# An antibody Fv against a Streptomyces PucR family regulator

The starting design was an antibody Fv, a pair of heavy and light variable domains, set against a mostly helical surface of a PucR family transcriptional regulator from Streptomyces. All structures and binding effects described here were predicted by computation, not measured.

Target sequence: MSAVDEQAAAPTAPAAEDPIDVGTIEATIAAALRSGTSSMHAGEIVDLERMLRGHIALLLPSARQAAERLWRGGIDWHRRTARLDGIERQTRQGLGDSTFSGLVQVQLLARDCLWLLDEYTMRVAP

Starting design: VH: QVQLVQSGAEVKKPGSSVKVSCKASGYDFTSYILHWVRQAPGQGLEWMGWIFPGFGLKQYNEKFKGRVTITADKSTSTAYMELSSLRSEDTAVYYCARGLTTFRYWGQGTTVTVSS VL: DIQMTQSPSSLSASVGDRVTITCKASQNIDDMVAWYQQKPGKAPKSLISSASNLRSGVPSRFSGSGSGTDFTLTISSLQPEDFATYFCQQSLNPLSTFGQGTKVEIK

Folding the sequences together gives this model.
């Protein structure tokens, strides 16, 4: 990584751009979306939910930054922004939304994480 | 540069088995899912299963779950698909592909012909 | 299983034509559709993910749209190199399913 001091002027002291561990994120998504996830134990569901929330938190800022490079009058900007707004709203519904079944919550988070990971890999993998 | 290089064409008799290899290079083999997809002559694409070599996870299309075995050898960065009890309708080109749900990298394909 | 039904199964068009290929999912898959191009004797190539996200290096004459169950791939001005078979694919989960394919032939 060639970290440049110019990026250190951000108002929040953001971490240097860390490599995204795509393999770990794919593993979490694949586990959450396998057919037969209805046989998961409660501990697995809690662990997956925690990991998925962490992955989304990691991916979301770069997806927002990429969306800001689009033309704001275009369909792509509106679709991406709407999707990102929805993902952010869903991830803020943590333990306060305990009426969701754990499995349903894990599947929703996994779909959001999948979308974010696809967006990320489209940008950084030629 | 990501590459997936598959083993050569095979001609098999009904009732036998075939094992197709897919050697990966240009990336960390253990960190990405590989899929197997086949295509019968003049037909569409049919998903067979996936393997995640680094995490020991795999899943098969129920259509093939009695006959397909997908494995990986991390030391050689090579995935394998074995299809048993071959029938004439298994004649197809077999592809490996890398991606979670959208397949961005594909092997060149391995033609398997099943005939008496 | 999520079924993907493409139409038409084949079409003939001239260079410069606008070509539209449709794909219908058997259930709501949000925007999770990928599109592939396959030329004879070659492996498929991904063109579009998440219904409308064009892969880097794919010409801008290709575009995708749709949400829910109905999806469209459009080639705004067909070129000779666009002769190929096109497949849609649900990308909602790794249990991948593909449409039957649409063969585009040049008149």
């Amino acid at each position: 990584m060639s970290a440049v001091d110019e990026q250190a002027a951000a108002p929040t002291a953001p971490a240097a751009e860390d490599p995204i561990d795509v393999g770990t994120i794919e593993a979490t998504i694949a586990a959450a979306l396998r057919s037969g996830t209805s046989s998961m134990h409660a501990g697995e569901i809690v662990d997956l939910e925690r990991m998925l929330r962490g992955h989304i938190a990691l991916l979301l800022p770069s997806a927002r930054q990429a969306a800001e490079r689009l033309w704001r009058g275009g369909i792509d900007w509106h679709r991406r922004t709407a999707r990102l707004d929805g993902i952010e709203r869903q991830t803020r519904q943590g333990l306060g939304d305990s009426t969701f079944s754990g499995l349903v919550q894990v599947q929703l988070l996994a779909r959001d994480c999948l979308w974010l990971l696809d967006e990320y890999t489209m940008r950084v993998a030629p | 540069q990501v590459q997936l290089v598959q083993s050569g064409a095979e001609v098999k008799k009904p009732g036998s088995s075939v094992k197709v290899s897919c050697k990966a290079s240009g990336y960390d083999f253990t960190s990405y899912i590989l899929h197997w997809v086949r295509q019968a002559p003049g037909q569409g694409l049919e998903w067979m299963g996936w393997i995640f070599p680094g995490f020991g996870l795999k899943q098969y299309n129920e259509k093939f779950k009695g006959r397909v075995t997908i494995t990986a050898d991390k030391s050689t960065s090579t995935a394998y698909m074995e299809l048993s009890s071959l029938r004439s309708e298994d004649t197809a080109v077999y592809y490996c592909a890398r991606g979670l749900t959208t397949f961005r990298y594909w092997g060149q394909g391995t033609t398997v012909t099943v005939s008496s | 299983d999520i079924q993907m039904t493409q139409s038409p199964s084949s079409l003939s068009a001239s260079v410069g034509d606008r070509v539209t290929i449709t794909c219908k999912a058997s259930q709501n898959i949000d925007d999770m559709v990928a599109w592939y191009q396959q030329k004879p004797g070659k492996a498929p190539k991904s063109l579009i993910s998440s219904a409308s996200n064009l892969r880097s290096g794919v010409p801008s004459r290709f575009s995708g749209s749709g949400s829910g169950t109905d999806f469209t791939l459009t080639i705004s001005s067909l070129q000779p190199e666009d002769f190929a078979t096109y497949f849609c694919q649900q990308s909602l989960n790794p249990l991948s399913t593909f449409g039957q394919g649409t063969k585009v032939e040049i008149k």

Residues are numbered sequentially along each chain, not by an antibody convention.

The heavy chain lay along the target from Val22 to Ser35. Heavy Trp50, Phe52 and Phe55 supplied aromatic packing, and the backbone of heavy Ile33 hydrogen-bonded to target Glu26. Heavy Leu100 and light Met32 met at target Leu114, while the light chain also made polar contacts with target Arg83, Trp115 and Asp118. Each candidate was made from, and compared with, the best design so far, called the reference.

## Heavy Leu100→Trp and light Leu92→Glu

Heavy Leu100 rested against target Glu26, Ile29 and Leu114, and light Leu92 against target Arg111. With both mutated, the complex was predicted to form far less readily, and the starting design remained the reference. No reliable binding geometry emerged. Tryptophan may have been too large for its site, or glutamate a poor substitute for nonpolar packing, but the two effects could not be separated.

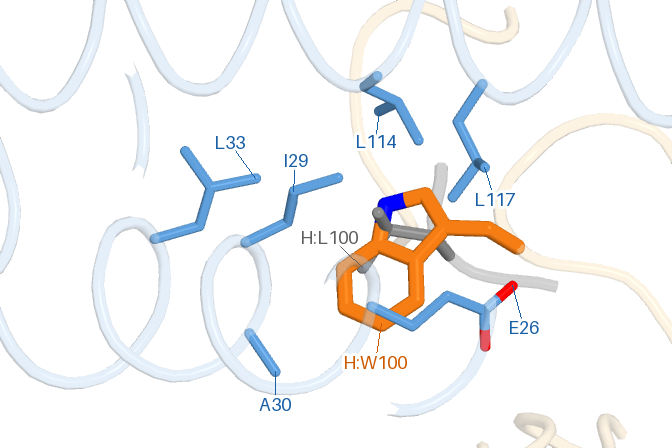
Heavy Leu100→Trp among target Glu26, Ile29, Leu114 and their neighbors, with the old side chain gray, the new one orange and target residues blue. The close-ups each come from a single predicted structure, whose polar contacts are dashed; the text goes by what most predictions agree on, which may be fewer bonds.

## Heavy Tyr32→His

Heavy Tyr32, in CDR-H1, lay against target Val22. The mutation was predicted to be favorable for binding, and this candidate became the reference. Histidine kept the Val22 contact and added a hydrogen bond to target Glu26. Its smaller ring probably placed a donor within reach of the carboxylate, although contacts also shifted near the target's C-terminus.

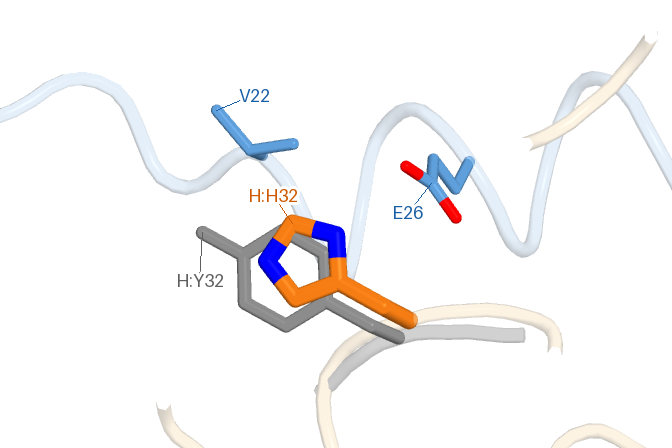
Heavy Tyr32→His with target Val22 and Glu26.

## Heavy Gln59→Phe and light Asp31→Asn

Heavy Gln59 hydrogen-bonded to target Ser35, and light Asp31 formed a salt bridge with target Arg83. The computed verdict on the pair was a large loss, and it was discarded. The candidate could not be placed on the target with confidence. Phenylalanine lacks glutamine's hydrogen-bonding groups and asparagine lacks aspartate's charge, so either could have been responsible.

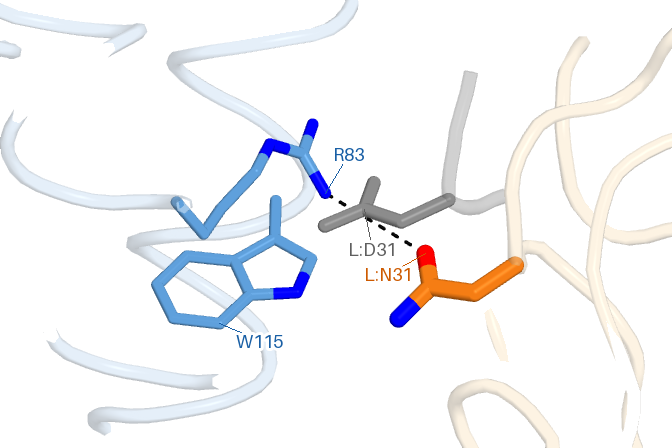
Light Asp31→Asn with target Arg83 and Trp115.

## Heavy Phe52→Asp

Heavy Phe52, in CDR-H2, covered target Gly23, Glu26 and Ala27. When aspartate was introduced into the reference, predicted binding was weakened, so phenylalanine stayed. The new side chain only grazed Ala27. The small helix residues leave a shallow surface suited to a flat ring, and aspartate probably both uncovered it and brought negative charge near Glu26.

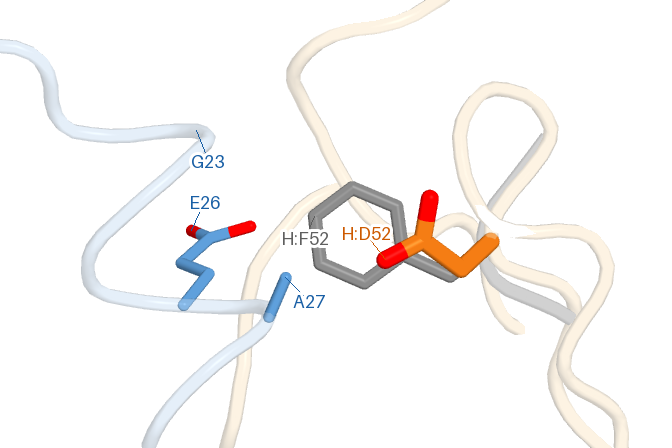
Heavy Phe52→Asp with target Gly23, Glu26 and Ala27.

## Heavy Tyr105→Pro and light Leu92→Pro

Heavy Tyr105 hydrogen-bonded to the backbone of target Ala125 and Pro126, while light Leu92 leaned on target Arg111. With two prolines, the Fv was expected to bind less tightly, and neither was kept. Heavy Pro105 made no lasting contact, and light Pro92 left Arg111 and merely brushed target Leu33. A new hydrogen bond from heavy Thr101 to target Asp118 apparently did not offset these losses, and proline may also have strained either loop.

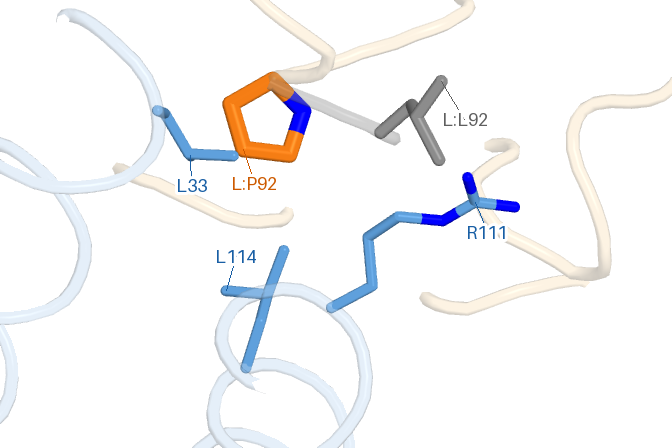
Light Leu92→Pro with target Leu33, Arg111 and Leu114.

## Heavy Ser31→Tyr and light Ser49→Asp

Heavy Ser31 lightly touched target Gly23 and Glu26, and light Ser49, a framework residue, hydrogen-bonded to target Asp118. With both mutations, the complex was predicted to form much less readily, and the reference stood. The modelled placement was too uncertain to show contacts. Repulsion between the two aspartates was one plausible cause, and crowding by tyrosine another.

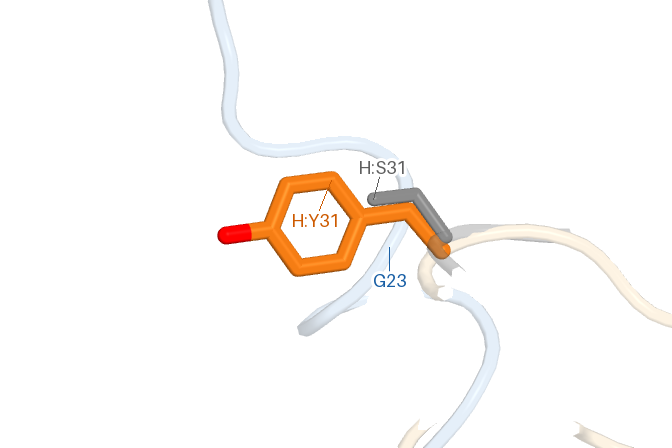
Heavy Ser31→Tyr near target Gly23, with the variant laid onto the earlier design's pose.

## Light Ser49→Arg

This mutation alone replaced the serine that hydrogen-bonded to target Asp118. It was predicted to be neutral for binding and was not adopted. Arginine formed a salt bridge with Asp118, hydrogen-bonded to its backbone and lay against target Met122. However, light Ser50 lost its packing on target Trp115, and other contacts lapsed too, perhaps cancelling the benefit of the charge pair.

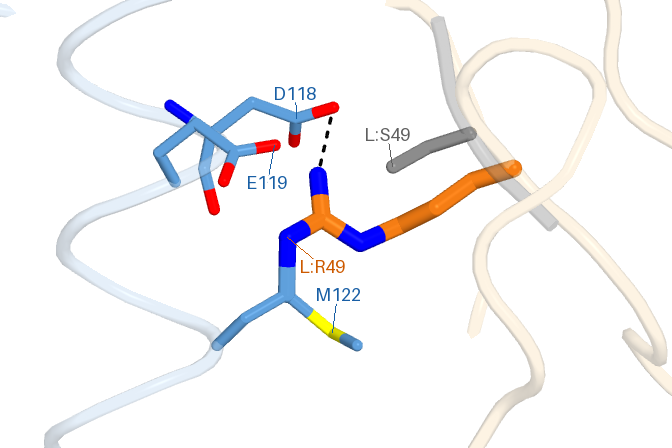
Light Ser49→Arg with target Asp118, Glu119 and Met122.

## Heavy Ser31→Trp

Here the serine skimming target Gly23 and Glu26 gave way to the largest aromatic side chain. The computed verdict was a loss, and serine was retained. Tryptophan settled against target Gly23 and Thr24, but the backbone hydrogen bond from heavy Ile33 to target Glu26 disappeared. Bulk here probably displaced CDR-H1, a reading also consistent with the candidate that carried tyrosine.

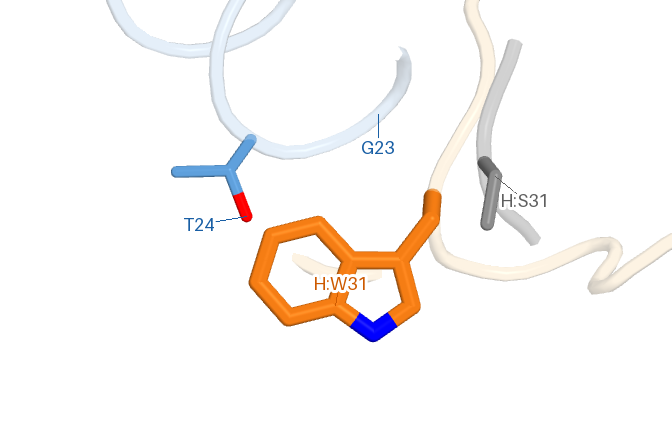
Heavy Ser31→Trp with target Gly23 and Thr24.

## Heavy Leu57→Glu and heavy Lys58→Arg

Both residues made glancing contact with target Arg34, and heavy Leu57 also with target Ala27. When the pair was introduced, modelled binding was weakened, so the reference was unchanged. Heavy Glu57 formed a salt bridge with Arg34, while heavy Arg58 found no stable partner. Heavy Trp50 lost its packing on Arg34, suggesting that an exposed charge pair was poor compensation for aromatic contact.

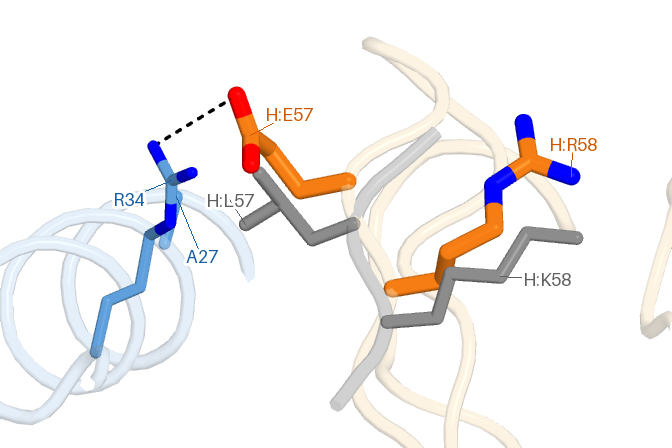
Heavy Leu57→Glu and Lys58→Arg with target Ala27 and Arg34.

## Light Met32→Phe and light Asn53→Arg

Light Met32 rested on target Leu114, and light Asn53 was in marginal contact with target Arg80, Trp115, Asp118 and Met122. With these mutations, the Fv was expected to bind more tightly, and both entered the reference. Light Phe32 spread across target Arg111, Leu114 and Trp115. Light Arg53 reached target Glu119 and Met122, although it approached the like charge of Arg80. Broader packing probably helped, but neither mutation was tested alone.

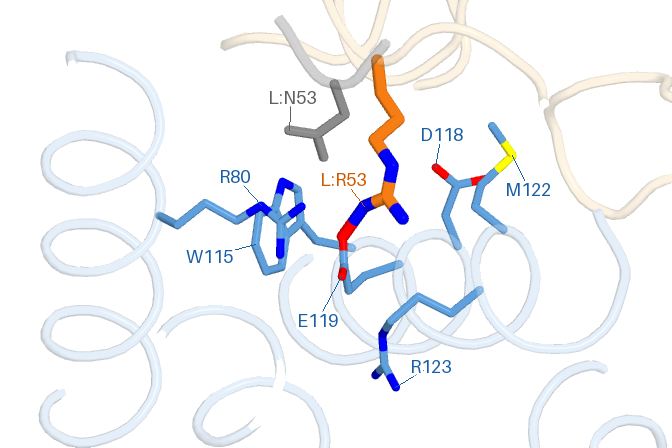
Light Asn53→Arg with target Arg80, Glu119, Met122 and nearby residues.

## Heavy Phe52→Trp

Heavy Phe52 still covered target Gly23, Glu26 and Ala27. With tryptophan in its place, the complex was predicted to form far less readily, and the mutation was rejected. The larger ring shifted from Gly23 toward target Ala30, which heavy Trp50 ceased to touch, and the bond from heavy Ile33 to Glu26 was lost. Together with the aspartate result, this suggested a site that needed nonpolar coverage but had little spare room.

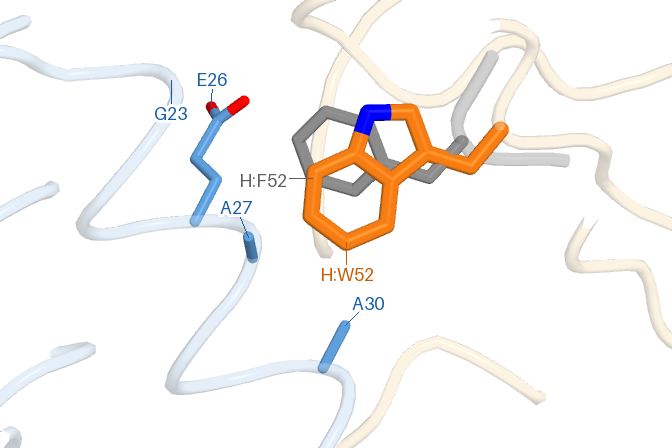
Heavy Phe52→Trp with target Gly23, Glu26, Ala27 and Ala30.

## Light Leu92→Ile and light Pro94→Leu

In CDR-L3, Leu92 contacted target Arg111 and Pro94 contacted target Leu33. The pair was predicted to be favorable for binding and joined the reference. Light Ile92 preserved the Arg111 contact, while light Leu94 spanned target Leu33 and Leu114. The heavy chain also adjusted, gaining packing on target Glu26 and Ala30 and losing it on Gly23 and Ile29. Bridging two hydrophobic residues was a likely benefit, though the contribution of each mutation remained unknown.

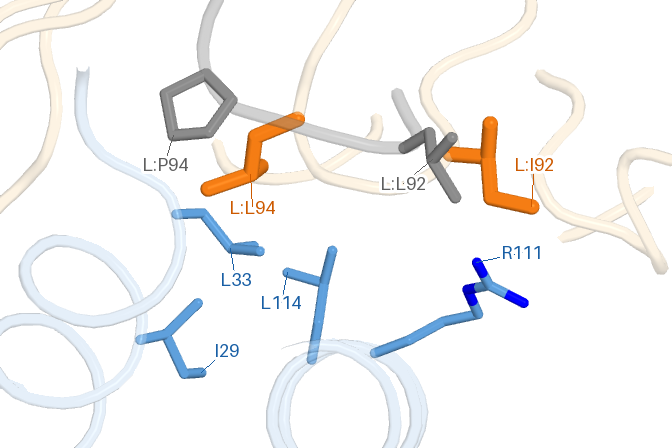
Light Pro94→Leu and Leu92→Ile with target Ile29, Leu33, Arg111 and Leu114.

## Light Ser52→Asn

Light Ser52, in CDR-L2, only just reached target Asp76. The computed verdict was neutral, and serine was kept. Asparagine added a hydrogen bond to Asp76, but at the rim of the interface this probably did little more than replace a bond to water.

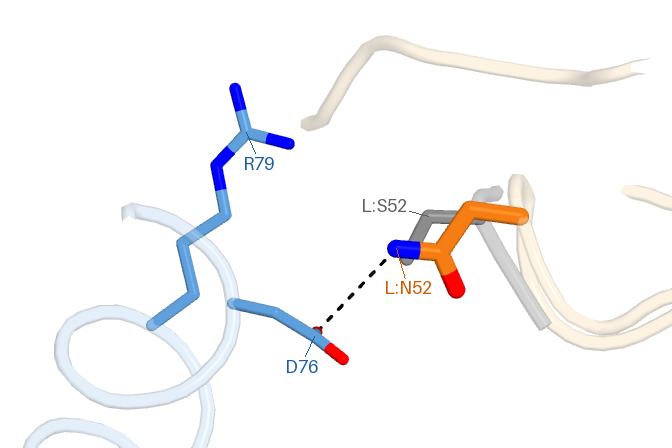
Light Ser52→Asn with target Asp76 and Arg79.

## Heavy Ile33→Leu and light Ser52→Gly

Heavy Ile33 met target Glu26 through both packing and a backbone hydrogen bond, while light Ser52 grazed target Asp76. When both were mutated, predicted binding was left essentially unchanged, and the reference was retained. Leucine preserved both Glu26 interactions, glycine made no persistent contact, and CDR-H2 exchanged contacts around target Ser35. A conservative swap and the removal of a marginal contact apparently cost little.

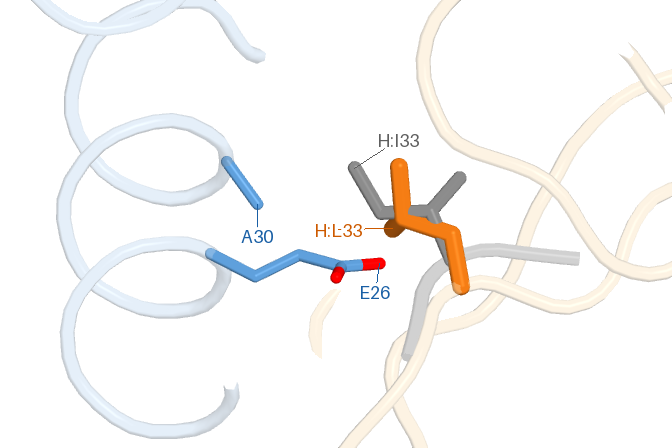
Heavy Ile33→Leu with target Glu26 and Ala30.

## The final design and what the target favored

The best design carried heavy Tyr32→His and light Met32→Phe, Asn53→Arg, Leu92→Ile and Pro94→Leu. It was predicted to bind far better than the starting design, with a confidently modelled interface.

Final design: VH: QVQLVQSGAEVKKPGSSVKVSCKASGYDFTSHILHWVRQAPGQGLEWMGWIFPGFGLKQYNEKFKGRVTITADKSTSTAYMELSSLRSEDTAVYYCARGLTTFRYWGQGTTVTVSS VL: DIQMTQSPSSLSASVGDRVTITCKASQNIDDFVAWYQQKPGKAPKSLISSASRLRSGVPSRFSGSGSGTDFTLTISSLQPEDFATYFCQQSINLLSTFGQGTKVEIK

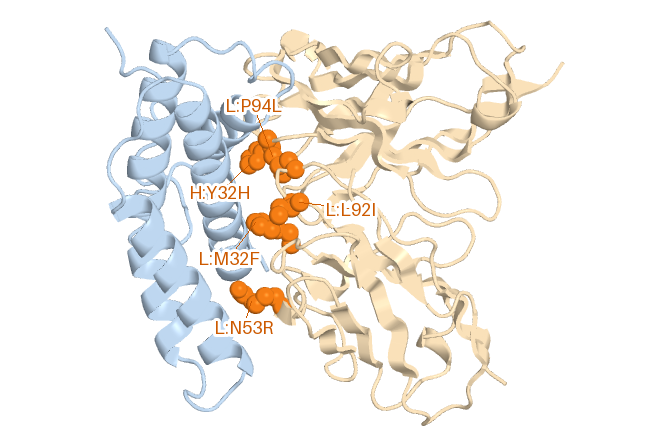
The final complex, with the target pale blue, the binder pale orange and side chains that differ from the start as orange spheres.

The predictions favored close-fitting nonpolar side chains over two neighboring target surfaces. On the helix bearing Ala27 and Ala30, heavy position 52 did best as phenylalanine, alongside heavy Trp50. Around target Leu33, Arg111, Leu114 and Trp115, the preferred combination was heavy Leu100 with light Phe32, Ile92 and Leu94, although these were only assessed in paired mutations.

Among polar contacts, the predictions favored histidine at heavy 32 and an intact backbone hydrogen bond from heavy 33, both directed at target Glu26. The best design also kept light Asp31 at target Arg83, heavy Gln59 at target Ser35 and light Ser50 at target Asp118, and it accommodated light Arg53 against target Met122.

The predictions argued against bulk at heavy 31, against aspartate or tryptophan at heavy 52 and, less certainly, against acid at light 49 or the two CDR3 prolines. Added salt bridges and peripheral hydrogen bonds brought no predicted gain by their mere presence, especially where existing packing was lost.